Fitting a minibinder to the helices of a Pseudomonas DUF3077 protein

A helical surface that mixes oily and charged side chains poses a chemical problem. A binder has to cover the leucines, valines and methionines to shield them from water, while also accommodating the serines, glutamates and basic residues among them. The target here, a DUF3077 domain-containing protein from Pseudomonas, offered just such a surface.

Target sequence: MDQATYAIPDSVNLEAALAQASDLLRCAGASASEAGNGLSGHSRSLVLSCMHLVELAKAYVDKSLDGVTTH

Starting binder, 75 residues: MSEFRRRMLSLPPEERRRELLLNARKAADGAEEQARRLAEALRKGRIGREEAVERLRRLGEAVDFMMEILRILRS

This is the structural model for those sequences.
Amino acid sequence: MDQATYAIPDSVNLEAALAQASDLLRCAGASASEAGNGLSGHSRSLVLSCMHLVELAKAYVDKSLDGVTTH
Amino acid sequence: MSEFRRRMLSLPPEERRRELLLNARKAADGAEEQARRLAEALRKGRIGREEAVERLRRLGEAVDFMMEILRILRS
């Protein structure tokens, strides 16, 4: 492949990373909803879980962006 | 956004918490859909490098906004 048009170097890995980010964000949304419906003690734990899930989702997004911009 | 933060902080604490959690869920739903659609575009090979970068940057901004909502909630 001396001269190839290359949209995404590893679309399978990027697709998997974005699918993971999507799943983590879905779980984060569920945690936020449950925090709104639960007791304040459980509500605090659910907010912390939501933040962790969002942080992980952001890591997958950042990795995907890095993969696209470095390949 | 600083306007969003000011608006939330002007609410009574119980209303502020309810609004922040509703906005966090809304932000999560939007970002989830953005990520899912981008994964689909990549799987189908329908997206070029420049478009992928732009959509990834916008997705990152959406996720950052959700994190900001949660930071206000925890402050």

The binder met the target with its second and third helices. Helix 2 ran past target residues from L14 to S43, and helix 3 lay along the stretch from V47 to T69. A script chose the replacements, making each candidate from the running best, which was initially the starting design. Every structure and every effect on binding described here was computed, and none was measured.

1. L56F + L73Y gave a large predicted loss. In helix 3, the binder's L56 had nestled among target L18, S64, L65 and V68, while L73 rested against target V47. The candidate could not be placed reliably on the target. One or both aromatic rings may have been too bulky for a leucine's space.

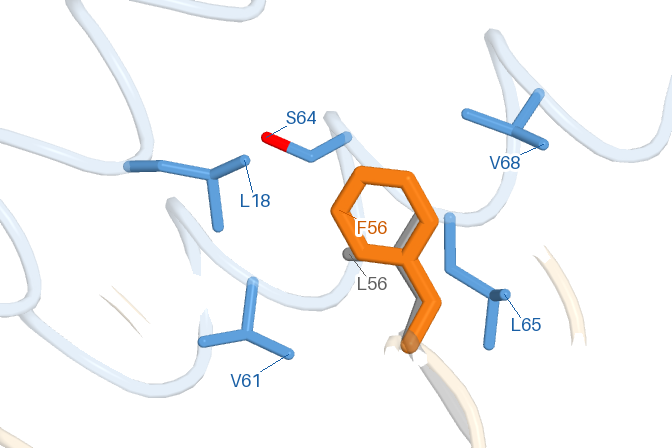
L56F beside target L18, V61, S64, L65 and V68, with the old side chain gray, the new one orange and target residues blue. Each close-up shows one of several predicted models, with close polar atoms joined by dashes; only those that persist from model to model count as bonds in the text.

2. M67E was predicted to diminish binding sharply. The binder's M67, in helix 3, had lain against target V54 and E55, and the glutamate version had no dependable docking arrangement. Putting a negative charge beside a valine and another glutamate was a plausible cause.

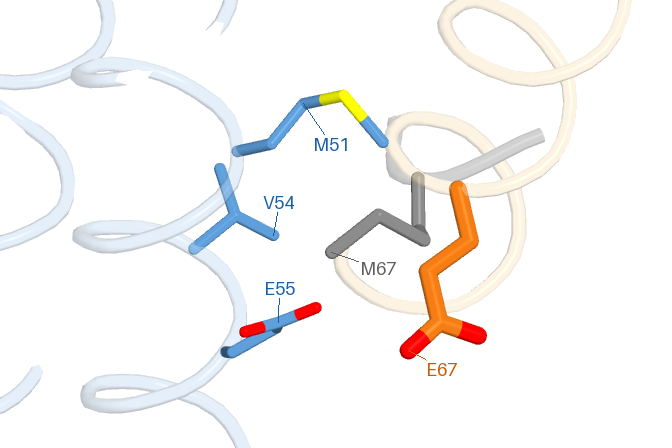
M67E laid onto the earlier design's pose, with target M51, V54 and E55.

3. With R43E + V63T, the modelled interaction got much weaker. At the end of helix 2, the binder's R43 had formed a salt bridge with target E15, and the replacement left two negative charges close together. In helix 3, the more polar T63 kept valine's contact with target K58 but lost L25. Either change could have contributed.

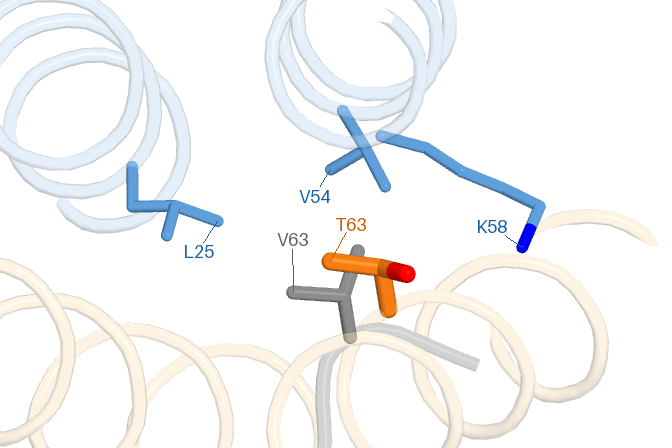
V63T with target L25, V54 and K58.

4. V63I produced a predicted gain. Isoleucine kept the contacts with target L25 and K58 and also reached V61, suggesting that its extra carbon filled spare hydrophobic space. Across the interface, the binder's E32 added a hydrogen bond to target S22 and a contact with L25. This candidate became the running best, and I63 was carried forward.

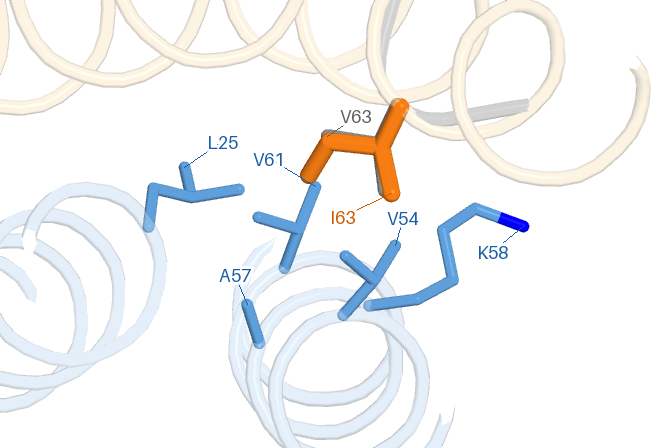
V63I among target L25, V54, A57, K58 and V61.

5. R18E + L70K brought a large predicted loss. The binder's R18, in helix 2, had no consistent partner on the target, whereas L70, in helix 3, sat against target C50, M51 and V54. No trustworthy complex emerged. A charged lysine in that oily patch was the likelier culprit, although R18E might have affected the binder's own fold.

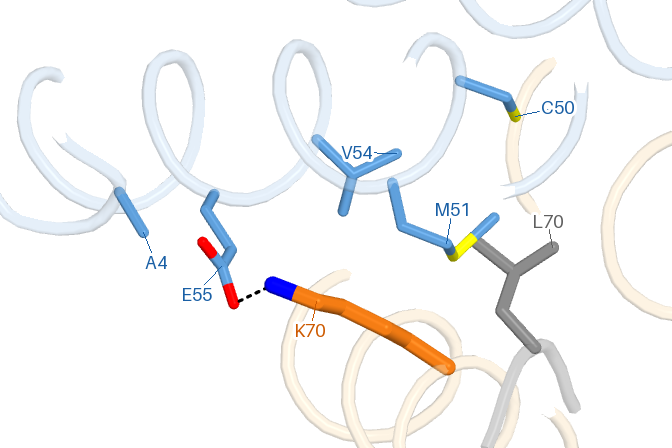
L70K with target A4, C50, M51, V54 and E55.

6. R36K + R49M was predicted to diminish binding. The binder's R36 had only grazed target S22, and lysine there brought a positive charge near target R26. At the start of helix 3, R49 had hydrogen-bonded to the backbone of target V68 and H71. Methionine could not donate those bonds and scarcely reached V68. The binder also lost E32's recently gained contacts and L56's contact with target L18.

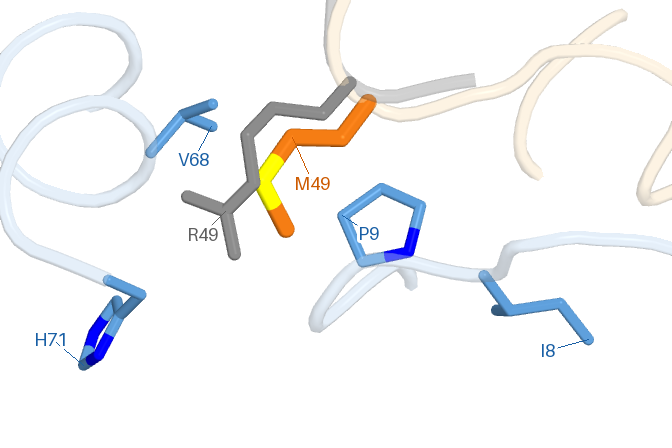
R49M near target I8, P9, V68 and H71.

7. After E32L + L38P, the modelled interaction was far weaker. In helix 2, the binder's E32 had hydrogen-bonded to target S22, touched L25 and formed a salt bridge with R26, while L38 covered target L18. The candidate's position on the target was uncertain. Leucine lacks glutamate's polar groups, and proline could have disrupted the helix itself.

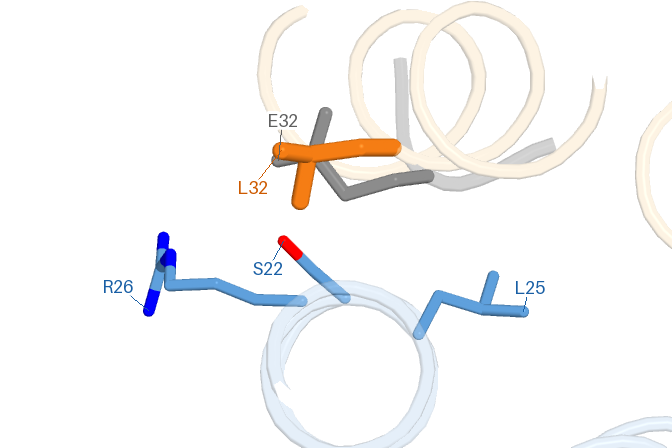
E32L with target S22, L25 and R26.

8. L38M + L56R led to a large predicted loss. The binder's M38 still touched target L18. R56 kept all of leucine's neighbors, reached target L14 and hydrogen-bonded to S64, but nearby the binder's A39, R49 and V53 each lost an interaction. Holding a charge among hydrophobic residues may have cost more than the new bonds repaid, though the methionine's share was unknown.

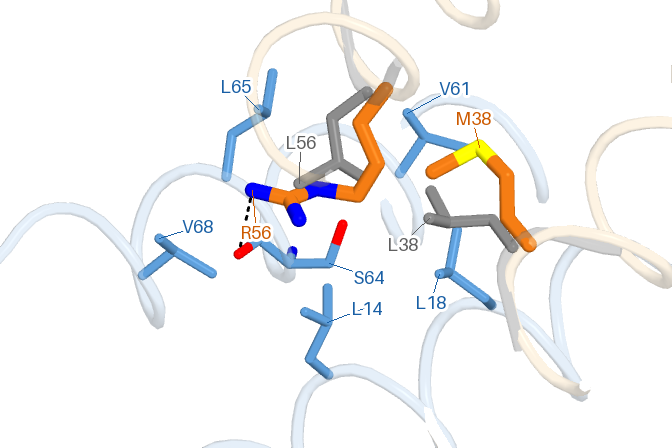
L56R and L38M with target L14, L18, V61, S64, L65 and V68.

9. A28V + L56E was predicted to diminish binding greatly, and the binder docked in a different way. Its A28, in helix 2, had lightly brushed target L25 and G29, but V28 now met A57, K58 and V61. E56 left leucine's largely oily pocket and hydrogen-bonded to target S33. The move suggested that the original arrangement accommodated the added bulk, the charge or both poorly.

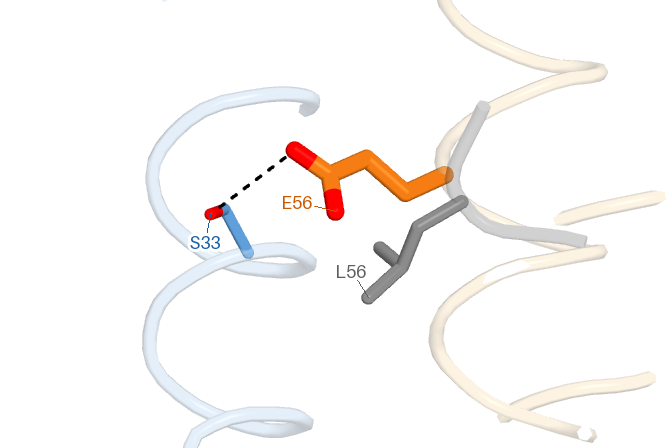
L56E with target S33, the old binder laid onto the new pose.

10. A35V + R36T made the modelled interaction weaker. In helix 2, V35 kept alanine's contact with target S22 and added L18, while T36 remained as marginal to S22 as arginine had been. In helix 3, however, the binder's L56, I63 and M66 lost target L18, L25 and A28, respectively. The branched valine may have wedged the partners apart, but it was not tested alone.

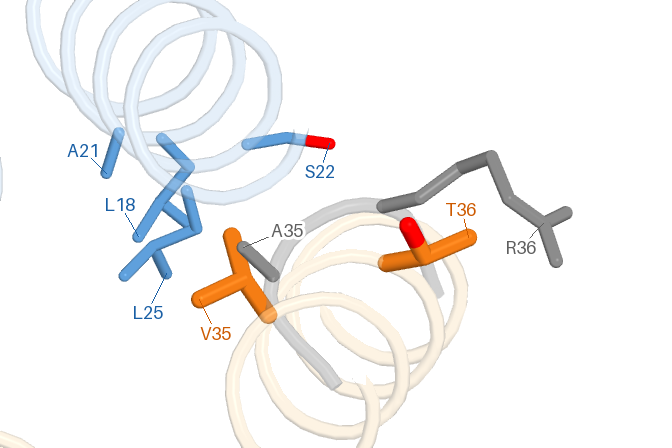
A35V and R36T with target L18, A21, S22 and L25.

11. For L42R + L70Q, the result was a large predicted loss. The binder's L42, late in helix 2, had touched target L14 and E15, and arginine retained only L14. Glutamine at 70 kept target M51 but let go of C50 and V54. Both replacements made a hydrophobic position polar, and the thinner coverage probably outweighed a few contacts gained elsewhere.

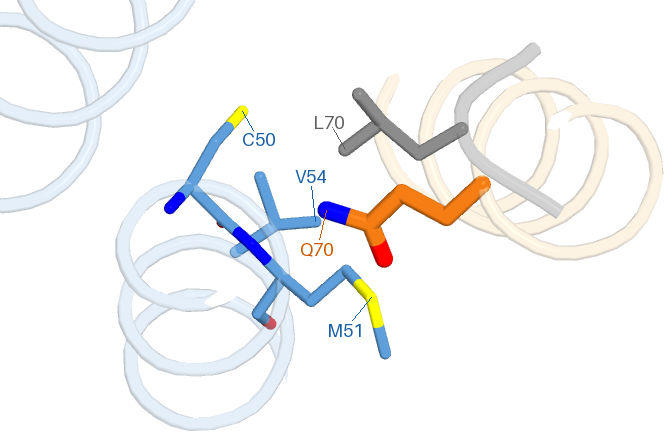
L70Q with target C50, M51 and V54.

12. E32L + R57E left predicted binding about unchanged, but the binder adopted a different pose. Its L32 lay against target M51, V54 and E55, away from glutamate's former partners S22 and R26. In helix 3, R57 had touched target L65, whereas E57 found no lasting partner. The tie therefore did not show that leucine suited the original site, and neither replacement was kept.

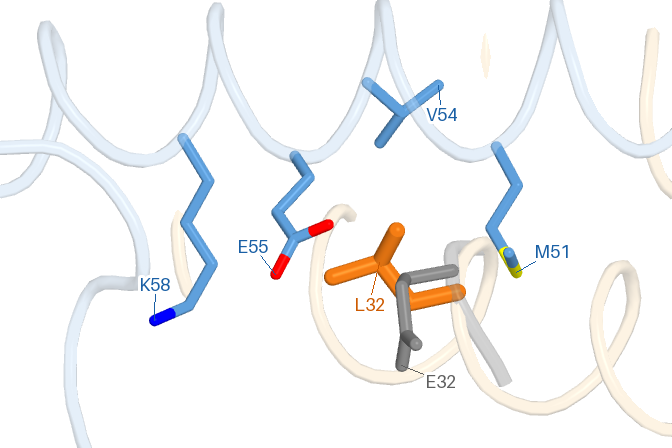
E32L with target M51, V54, E55 and K58, the old binder laid onto the new pose.

13. L70R was predicted to diminish binding severely. With the binder's leucine gone from target C50, M51 and V54, the complex could not be modelled with confidence. This replacement came alone, so it gave direct evidence about position 70. A long, charged side chain appeared to be a poor match for that nonpolar patch.

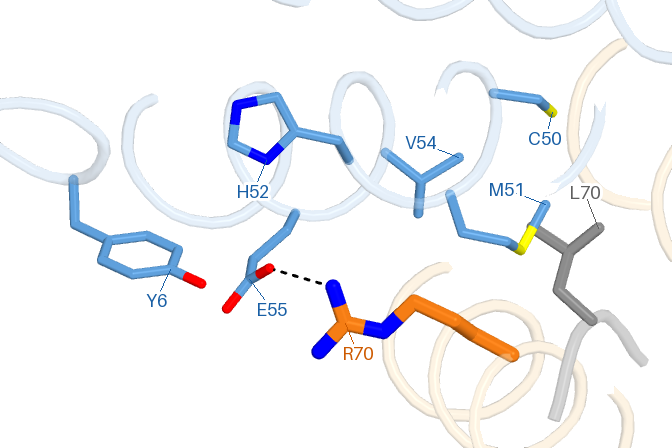
L70R with target Y6, C50, M51, H52, V54 and E55.

14. E32Q gave a predicted loss. The binder's glutamine preserved the hydrogen bonds to target S22 and the contacts with S22, L25 and R26, but being neutral it could not form the salt bridge with R26. Because the two side chains are so similar in shape, the comparison suggested that the negative charge mattered in this pose.

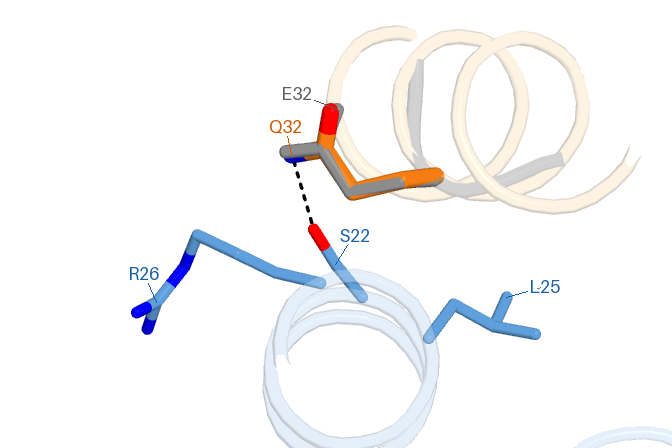
Target S22, L25 and R26 around E32Q.

15. R49N + L70Y left the modelled interaction much weaker. The binder's shorter N49 still touched target V68 but lost the hydrogen bonds to the target's backbone. Y70 met the same C50, M51 and V54 as leucine, while contacts shifted at binder positions 21, 32, 56 and 66. The missing bonds, the larger ring or both may have unsettled the fit.

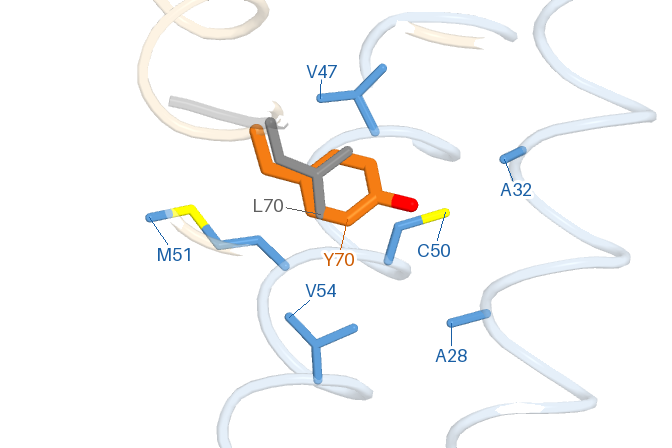
L70Y with target A28, A32, V47, C50, M51 and V54.

16. A35M caused a large predicted loss. The binder's small A35 had sat against target S22, and with methionine there no convincing placement was found. Together with the milder setback of the valine-containing candidate, this suggested that helix 2 passed too close to the target here to admit a bigger side chain.

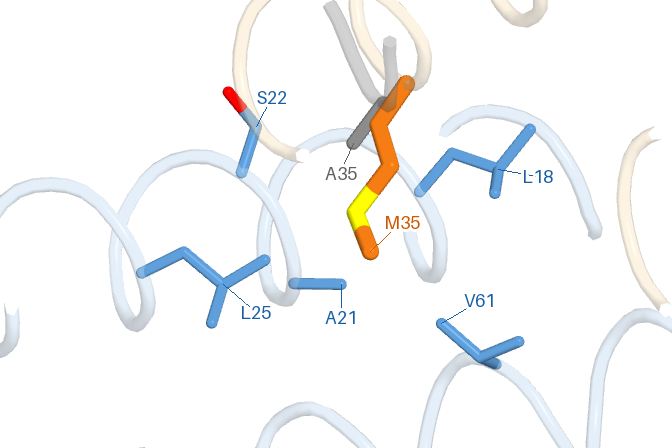
A35M among target L18, A21, S22, L25 and V61.

17. L38I + I47E was predicted to diminish binding substantially. The binder's L38 had rested on target L18, while I47, in the loop between helices 2 and 3, made no regular target contact. The docking was unreliable, and the earlier contacts did not explain so large an effect. Isoleucine's different branching or a disturbance of the loop could have been responsible.

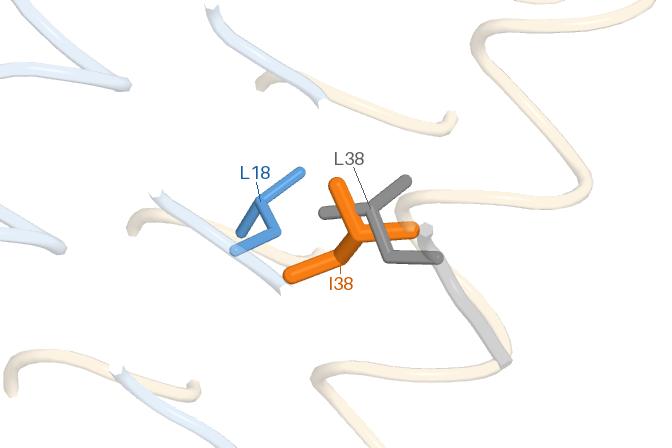
L38I beside target L18.

18. M67E, this time in the design carrying I63, gave a predicted loss, smaller than on its earlier appearance. The binder's E67 stayed against target V54 but lost methionine's contact with E55, and its R74 now lay near the similarly charged target R44. In both backgrounds, an acid seemed less suitable here than an uncharged, flexible methionine.

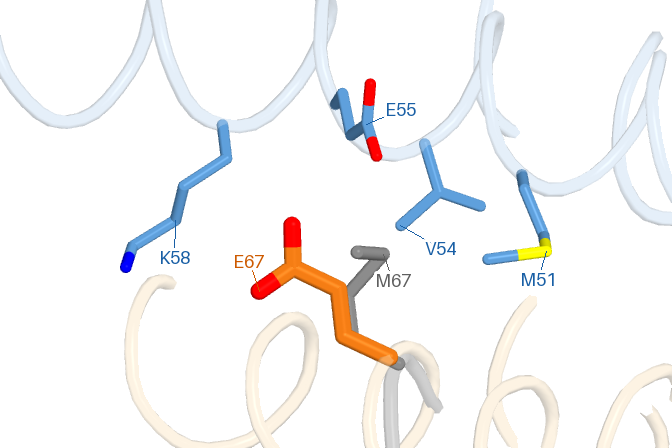
M67E with target M51, V54, E55 and K58.

19. L21V + R25Y was predicted to boost binding. In helix 2, the binder's smaller V21 gave up target A35 and kept G36. R25 had only skimmed target G29, A32 and S33, whereas Y25 settled against G29 and S33. Glycine leaves a helix surface exposed, which may have suited a flat aromatic ring, although the two replacements could not be credited separately. Both were kept.

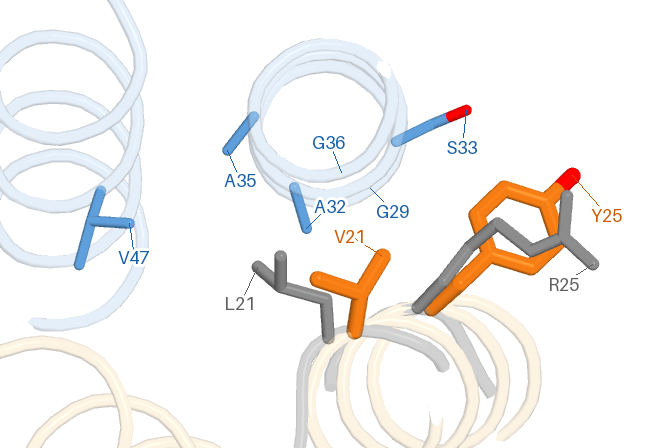
L21V and R25Y with target G29, A32, S33, A35, G36 and V47.

The best design overall was that last candidate, which differed from the start by L21V + R25Y + V63I. Its interface was modelled with confidence, and its predicted binding was far stronger than the starting design's.

Final binder: MSEFRRRMLSLPPEERRRELVLNAYKAADGAEEQARRLAEALRKGRIGREEAVERLRRLGEAIDFMMEILRILRS

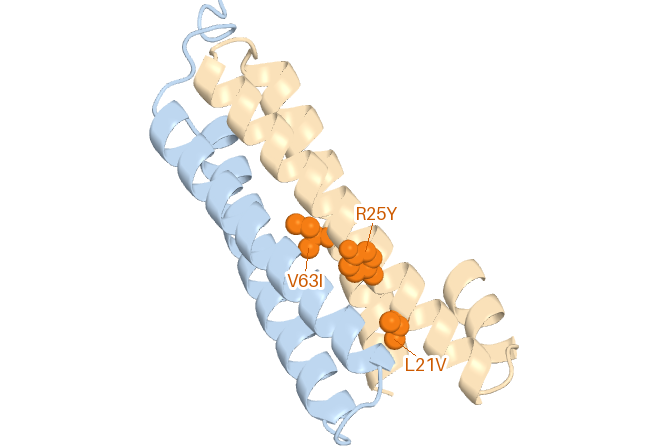
The whole final complex, with the target pale blue, the binder pale orange and the side chains that differ from the start as orange spheres.

For this target, the predictions favored a binder with a well-fitted hydrophobic face on helix 3. That meant isoleucine at 63 against target L25, K58 and V61, methionine at 67 against M51, V54 and E55, and leucine at 70 against C50, M51 and V54. Each of these positions was tested by a single replacement. Leucine at 56, beside target L18, S64 and L65, also looked worth preserving, though it was only ever changed alongside another residue.

On helix 2, the predictions favored a small alanine at 35 and a negatively charged glutamate at 32, facing target S22 and R26. Valine at 21 and tyrosine at 25 were favored as a pair over the target's G29 to G36 stretch. Evidence from paired replacements also supported keeping leucines at 38 and 42 over target L18 and L14, and two arginines: R43 for its salt bridge to target E15, and R49 for hydrogen bonding to the backbone at V68.

The changes to avoid, according to these predictions, were charges or polar groups in the hydrophobic face, extra bulk at 35, and the removal of charged side chains from their partners. A new local contact was not enough when neighboring ones were lost, so the favored side chains were those that filled the available space while leaving both helices seated on the target.